# Side-chain requirements of a minibinder against 3-methyl-2-oxobutanoate hydroxymethyltransferase

A surface that mixes aromatic rings, exposed backbone and charged side chains poses a double problem: a binder must cover the nonpolar groups without depriving the polar ones of hydrogen-bond partners. The site studied here, on 3-methyl-2-oxobutanoate hydroxymethyltransferase from Cytophagia, spread such groups across strands, loops and a short helix. All structures and outcomes described were computed, and none was measured experimentally.

Target sequence: MNKISKITAGLILTLGFLAAQAQVEVSEETKAQLPIKELFLGMKNNDSSLVRQAFVVGGRLETVAKNKEGVVSVKSTPLTQFFATIASSPSGSLDERLMGMDIKIDGDMATAWTPYEFFYNGQFSHRGVNAFQLVKINDHWKIWSIIDTRRK

Starting binder sequence: NEEEQSDRAKAELRADIEEVYQRLLRAIEAFENGDEESPDALTEEEIEALAQKFYNMQHLLEYLFGEPFFQ

Folding the sequences together gives this model.
Amino acid sequence: MNKISKITAGLILTLGFLAAQAQVEVSEETKAQLPIKELFLGMKNNDSSLVRQAFVVGGRLETVAKNKEGVVSVKSTPLTQFFATIASSPSGSLDERLMGMDIKIDGDMATAWTPYEFFYNGQFSHRGVNAFQLVKINDHWKIWSIIDTRRK
Amino acid sequence: NEEEQSDRAKAELRADIEEVYQRLLRAIEAFENGDEESPDALTEEEIEALAQKFYNMQHLLEYLFGEPFFQ
Repeated sequence: MNKISKITAGLILTLGFLAAQAQVEVSEETKAQLPIKELFLGMKNNDSSLVRQAFVVGGRLETVAKNKEGVVSVKSTPLTQFFATIASSPSGSLDERLMGMDIKIDGDMATAWTPYEFFYNGQFSHRGVNAFQLVKINDHWKIWSIIDTRRK
Repeated sequence: NEEEQSDRAKAELRADIEEVYQRLLRAIEAFENGDEESPDALTEEEIEALAQKFYNMQHLLEYLFGEPFFQ
């Protein structure tokens, strides 16, 4: 092989490697969605470890509720209770399907607005919206808080 | 329709919880009577695990539907 052919082969391999590296690049919006996907995949698979991974330590899970008299309140669910409930639920019973996702990122903070429908054992249970607050800590996006609504 | 499905989903979850609850009650009775030959017999550790499962599933009902298991 002459000098030009050796240089050309080396350059082709280098460019191929760089192109492969560029093709692996993932948008920040896709990265910020990862903990949201981990949450619902973990719920569907009864995988409480995957769900725990999606949250920061001390994260919040809350629901806006309304009683029969129309009085609004906020119910907070301890995450340890949530994780245990997922692990004890019937296999494959917890299916939250997102009907949309509106995500906005500013540096290491994001919000996500996700309309959803929930199915228990394939039966429609309720619908609503999740409002997520996300933070990027140690190069990983985590759920800081969720507050949701519920309606039929 | 969706309202019918939601009612069925809640009824299904309540039935699942009831099954665990009745199993727990039978195991406790067998344990308290010392009836190790009962088909319902469980060890103390197994009873504790079943009680925890019942507790967690009650919270699933509250989480999904805002309802207690016991009225």

The 71-residue minibinder met the target with two helices. Helix 1 ran along target residues Tyr120 to Ser125, while helix 2 lay against the target helix around Thr85 and reached Leu94 and Phe118. Every change was made in the binder, and residues numbered above 71 belong to the target. Each mutant was compared with the parent sequence, meaning the highest-ranked design at that point.

## The end of helix 2 and the Tyr120 edge

The first mutant changed glutamate 62 to aspartate, leucine 64 to lysine and phenylalanine 65 to alanine, and ranked far lower. In the parent, Glu62 formed a salt bridge with Lys75, Leu64 rested on Phe118 and Phe65 only grazed Ser125. The mutant could not be placed reliably on the target. Shortening the acid or charging a nonpolar contact may have contributed, but the changes were not separated.

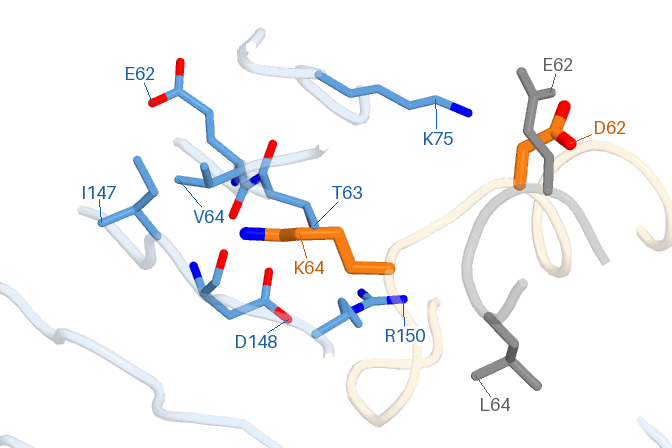
Leucine 64 to lysine and glutamate 62 to aspartate, laid onto the parent pose near target Lys75, Asp148 and Arg150, with old side chains gray, new ones orange and target residues blue. Each close-up shows one of several predicted models, with close polar atoms joined by dashes; some don't hold up in repeat predictions, and the text doesn't count them.

Changing glutamate 12 to serine was predicted to strengthen binding. The glutamate had lain against Tyr120 and Asn121; serine kept the first contact and hydrogen-bonded to Asn121, suggesting that a small polar group suited this edge. Elsewhere, binder Tyr63 gained packing against Arg150, while His59 lost its hydrogen bond to Gln81. This mutant became the parent sequence.

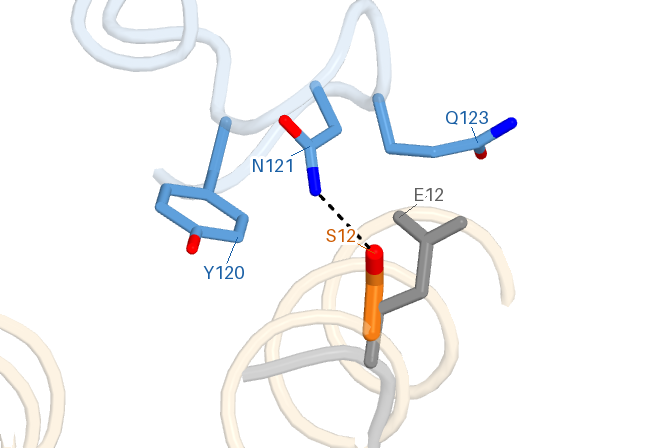
Glutamate 12 to serine, beside target Tyr120, Asn121 and Gln123.

A mutant with aspartate 16 changed to glutamate ranked far lower. Both acids hydrogen-bonded to Tyr120 and Asn121, but the longer one lost contact with Pro90. Binder Ala9 also lost its packing against Gln123 and Ser125, and Ser12 against Tyr120, so accommodating the extra methylene may have displaced helix 1, despite new polar contacts elsewhere.

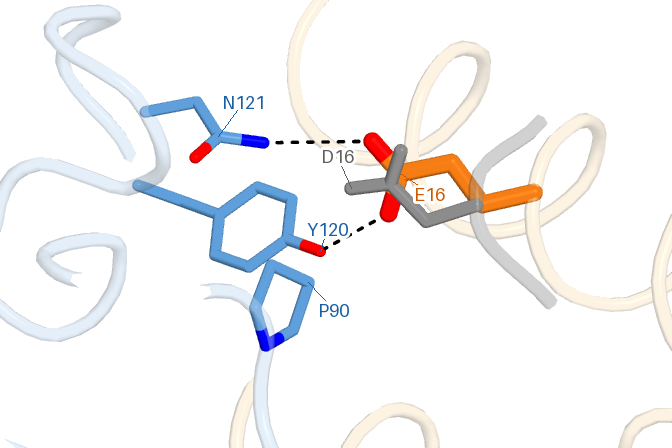
Aspartate 16 to glutamate, with target Pro90, Tyr120 and Asn121.

## The nonpolar patch and its borders

Together, aspartate 16 to alanine, asparagine 56 to tryptophan and leucine 60 to tyrosine were predicted to weaken binding greatly. No dependable complex emerged. Alanine could not supply the hydrogen bonds of Asp16, and large rings replaced both Asn56, which had bonded to Ser88, and Leu60, which had fitted against Thr85 and Leu94.

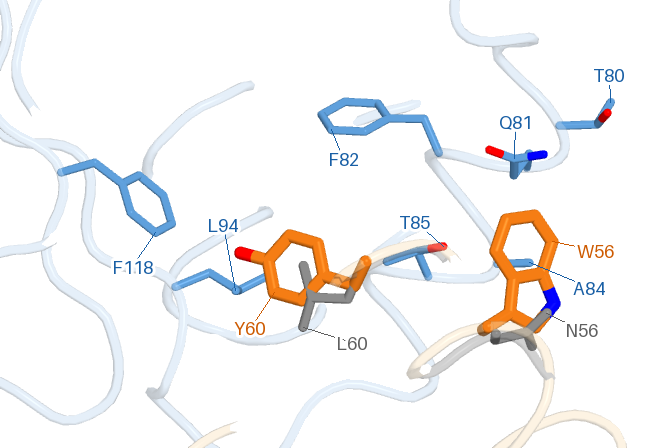
Asparagine 56 to tryptophan and leucine 60 to tyrosine, laid onto the parent pose near target Ala84, Thr85 and Leu94.

The combination of glutamate 2 to aspartate, tyrosine 21 to glutamate and leucine 64 to lysine ranked far lower. Binder position 2 retained its contact with Phe124 and its salt bridge to Arg127, and position 21 had no persistent target contact in either form. Lys64 still touched Phe118 but brought a positive charge close to Arg150. Repulsion was a plausible cause, although an effect of Glu21 on the binder's fold could not be excluded.

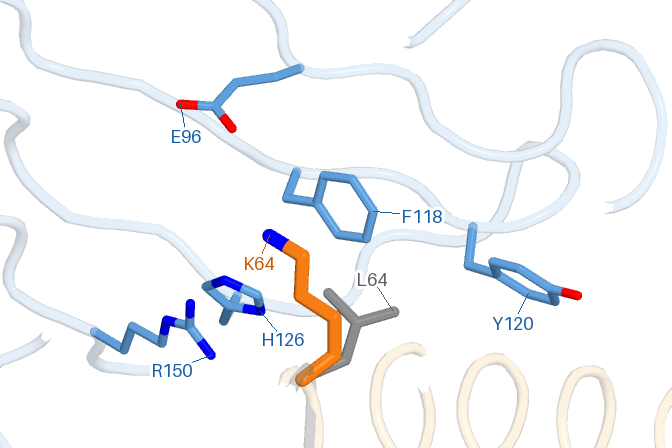
Leucine 64 to lysine, near target Glu96, Phe118 and Arg150.

Changing aspartate 16 to tyrosine left the ranking about the same. The ring kept contact with Pro90 but gave up the hydrogen bonds to Tyr120 and Asn121, and binder Ser12 lost its contacts with both. New interactions, including binder Met57 against Ser89 and Leu64 against Tyr120, may have compensated. The parent sequence kept aspartate.

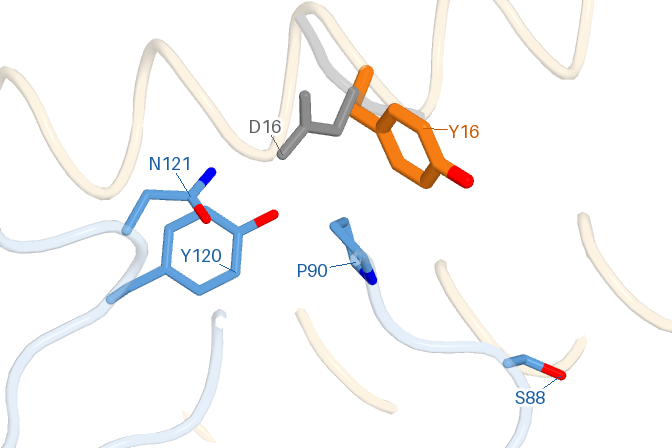
Aspartate 16 to tyrosine, with target Ser88, Pro90, Tyr120 and Asn121.

With serine 6 changed to leucine, serine 12 to lysine and leucine 13 to tyrosine, the mutant was predicted to bind much more weakly. Binder Ser6 had hydrogen-bonded to the backbone of Phe124 and Ser125, while Ser12 and Leu13 lay against Tyr120. Larger side chains may have crowded this close approach, although no credible bound arrangement was available to show it.

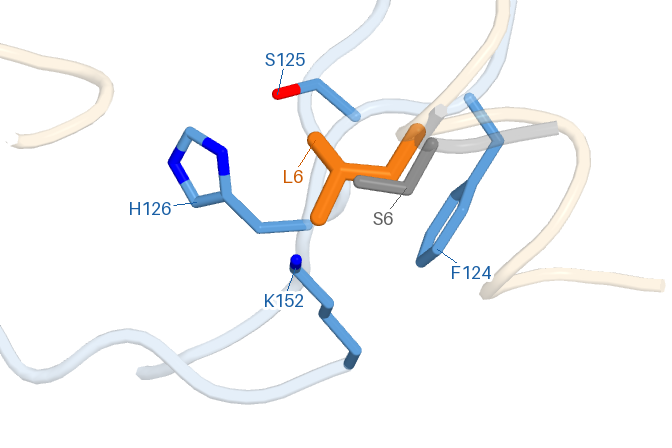
Serine 6 to leucine, laid onto the parent pose beside target Phe124, Ser125 and Lys152.

The change of leucine 64 to isoleucine made no appreciable difference to predicted binding and was not retained. Isoleucine preserved the packing against Phe118 and added a backbone hydrogen bond to Arg150. Either aliphatic shape appeared acceptable there.

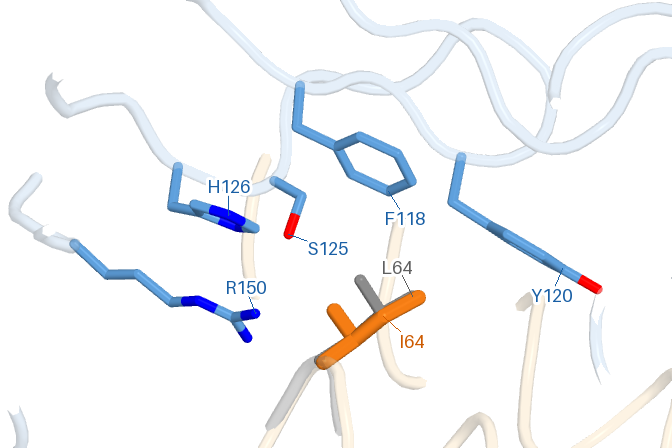
Leucine 64 to isoleucine, among target Phe118, Tyr120 and Arg150.

On its own, leucine 60 to tyrosine ranked far lower. The leucine had nestled against Thr85 and Leu94, whereas the mutant had no well-defined binding mode. The bulkier, hydroxyl-bearing ring probably did not fit, and this change alone could have accounted for the result of the earlier triple mutant containing it.

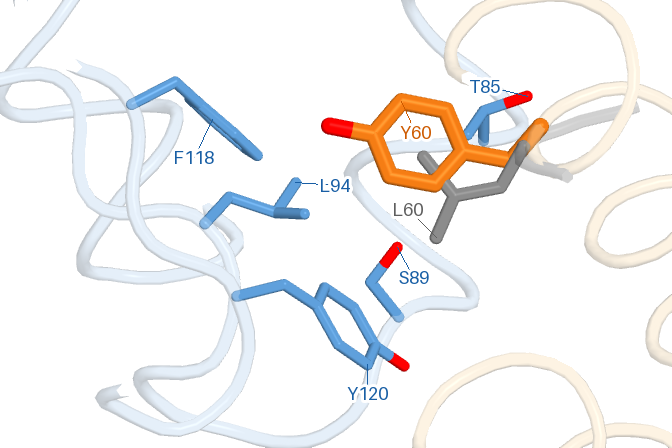
Leucine 60 to tyrosine, with target Thr85, Leu94 and Phe118.

## Helix 1 from Phe124 to Pro90

A mutant combining glutamine 5 to methionine, serine 6 to glutamine and aspartate 16 to tyrosine ranked lower. Binder Met5 added Gln123 to the existing Phe124 contact, Gln6 preserved the hydrogen bonds to the target backbone, and Tyr16 again touched only Pro90. Binder Met57 exchanged Pro90 for Thr85 and Ser89. Because Tyr16 alone had been neutral, the cost probably involved position 5 or 6, though their contacts did not explain it.

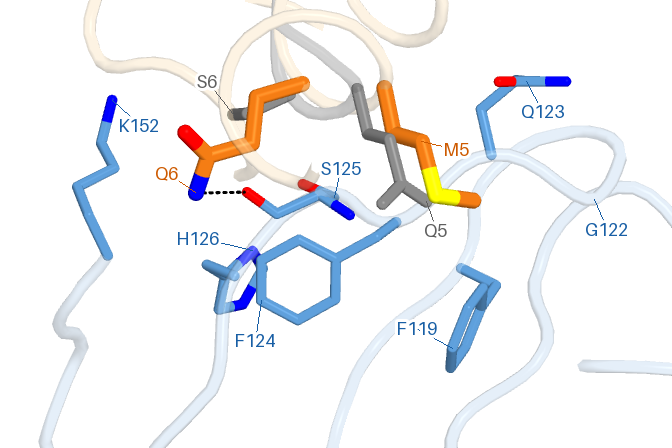
Serine 6 to glutamine and glutamine 5 to methionine, along target Gln123, Phe124 and Ser125.

Changing aspartate 16 to methionine was predicted to weaken binding greatly. Methionine kept the Pro90 contact without the hydrogen bonds, and binder Ala9 and Ser12 lost packing as they had with Glu16. Hydrogen bonding alone could not explain this position, since glutamate kept those bonds and tyrosine did without them. Long, flexible side chains may have seated the helix less well.

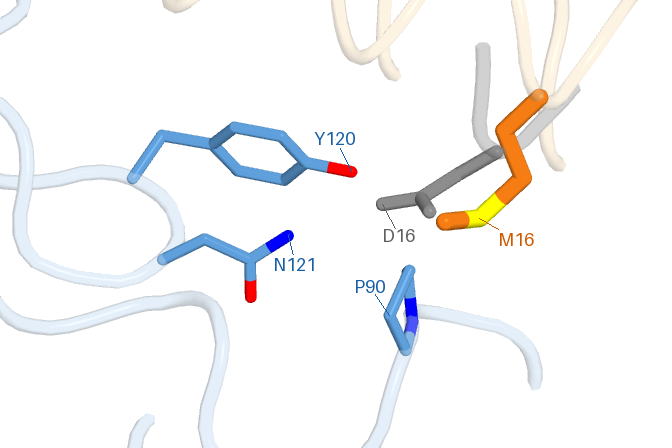
Aspartate 16 to methionine, beside target Pro90, Tyr120 and Asn121.

## The rim around Gln81

The mutant carrying arginine 23 to glutamate, glutamine 58 to glutamate and histidine 59 to phenylalanine ranked higher. Binder positions 23 and 58 made no lasting target contact before or after. His59 had touched only Gln81, whereas Phe59 spread across Thr77, Gln81 and Thr85. A nonpolar ring suits the methyl groups of threonines, making this a plausible contribution, though it was never isolated. All three changes were carried forward.

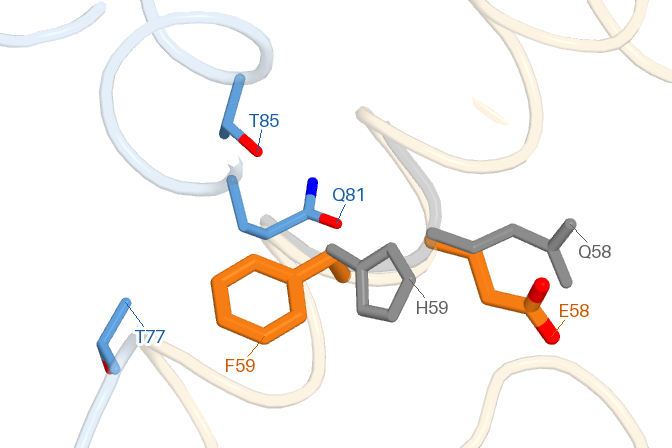
Histidine 59 to phenylalanine and glutamine 58 to glutamate, with target Thr77, Gln81 and Thr85.

After tyrosine 55 was changed to lysine, the design was predicted to bind more tightly and became the parent sequence. Neither side chain at this helix 2 position engaged the target consistently, so the contacts offered no explanation.

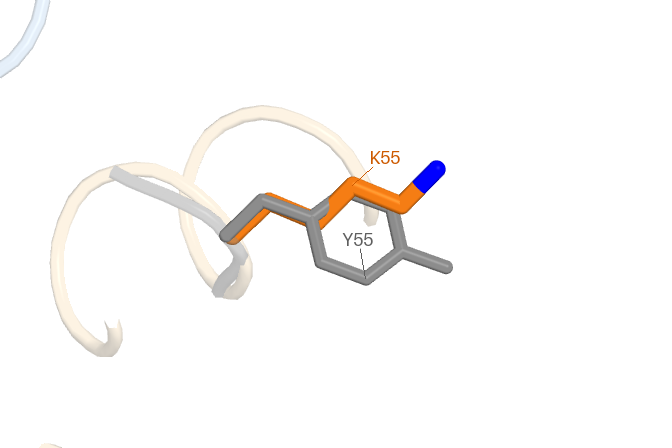
Tyrosine 55 to lysine, with no target residue near enough to be drawn.

## Contacts along the target strands

The change of leucine 13 to methionine ranked lower. Both side chains lay against Tyr120; the branched, less flexible leucine may simply have matched the ring better.

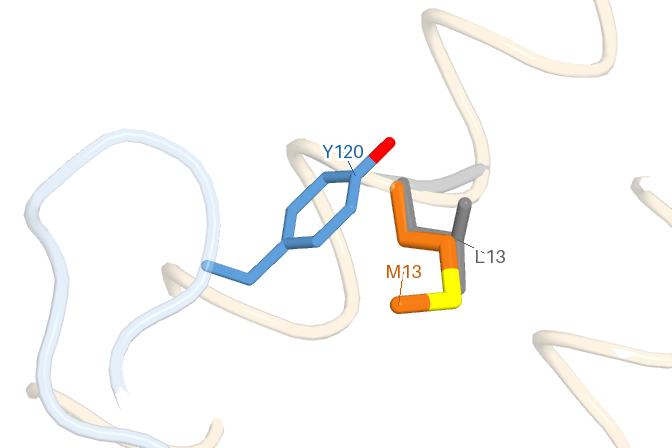
Leucine 13 to methionine, against target Tyr120.

Serine 6 to isoleucine, leucine 60 to histidine and tyrosine 63 to tryptophan were together predicted to weaken binding severely. The mutant's position on the target was uncertain. In the parent, Ser6 held the target backbone, Leu60 contacted Thr85 and Leu94, and Tyr63 lay against Thr77 and Arg150, hydrogen-bonding to the latter. Added bulk at positions 6 and 63, or a polar ring at 60, could each have interfered.

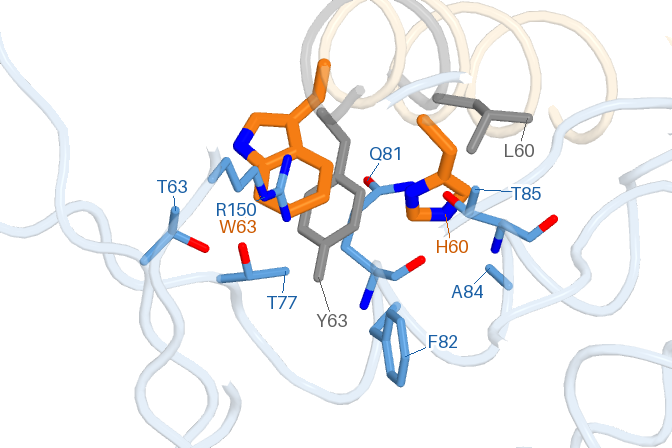
Tyrosine 63 to tryptophan and leucine 60 to histidine, laid onto the parent pose near target Thr77, Thr85 and Arg150.

Changing glutamine 5 to serine left predicted binding essentially unchanged. Serine maintained the contact with Phe124 and added a hydrogen bond to its backbone, apparently without net benefit, and glutamine was kept.

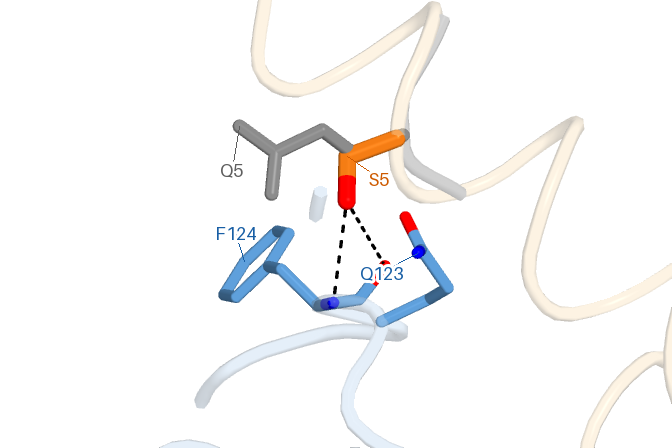
Glutamine 5 to serine, beside target Gln123 and Phe124.

## The interface as a whole

The best design ranked far higher than the starting binder. It carried glutamate 12 to serine, arginine 23 to glutamate, tyrosine 55 to lysine, glutamine 58 to glutamate and histidine 59 to phenylalanine, and its interface was predicted with confidence.

Final binder sequence: NEEEQSDRAKASLRADIEEVYQELLRAIEAFENGDEESPDALTEEEIEALAQKFKNMEFLLEYLFGEPFFQ

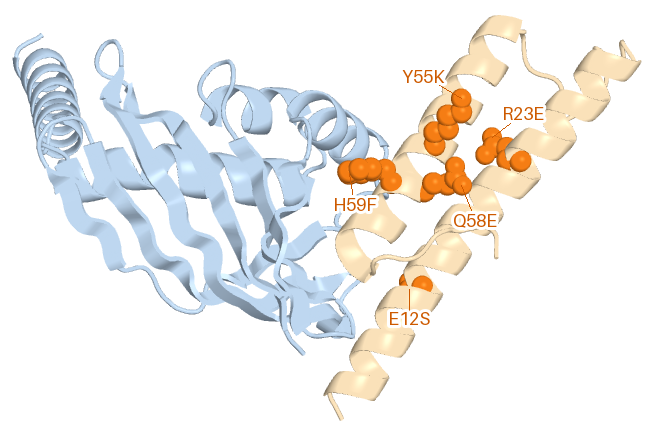
The final complex, with the target pale blue, the binder pale orange and side chains that differ from the start as orange spheres.

On binder helix 1, the predictions favored compact side chains: Ser6 against the target backbone, Ser12 beside Asn121, Leu13 on Tyr120, and Asp16 bridging Pro90, Tyr120 and Asn121. Position 16 tolerated tyrosine but not glutamate or methionine. Enlarging Ser6 was disfavored, although only tested alongside other changes.

On helix 2, they favored aliphatic residues at the nonpolar patch, with leucine at position 60 and leucine or isoleucine at 64. The preferred design flanked these with Phe59 over the target threonines and hydrogen bonds from Asn56 and Tyr63, and kept salt bridges from Glu2 to Arg127 and Glu62 to Lys75. Lys55 was favored without direct contact. The predictions argued against tyrosine at position 60 and, on the weaker evidence of combined changes, against a positive charge at 64 near Arg150.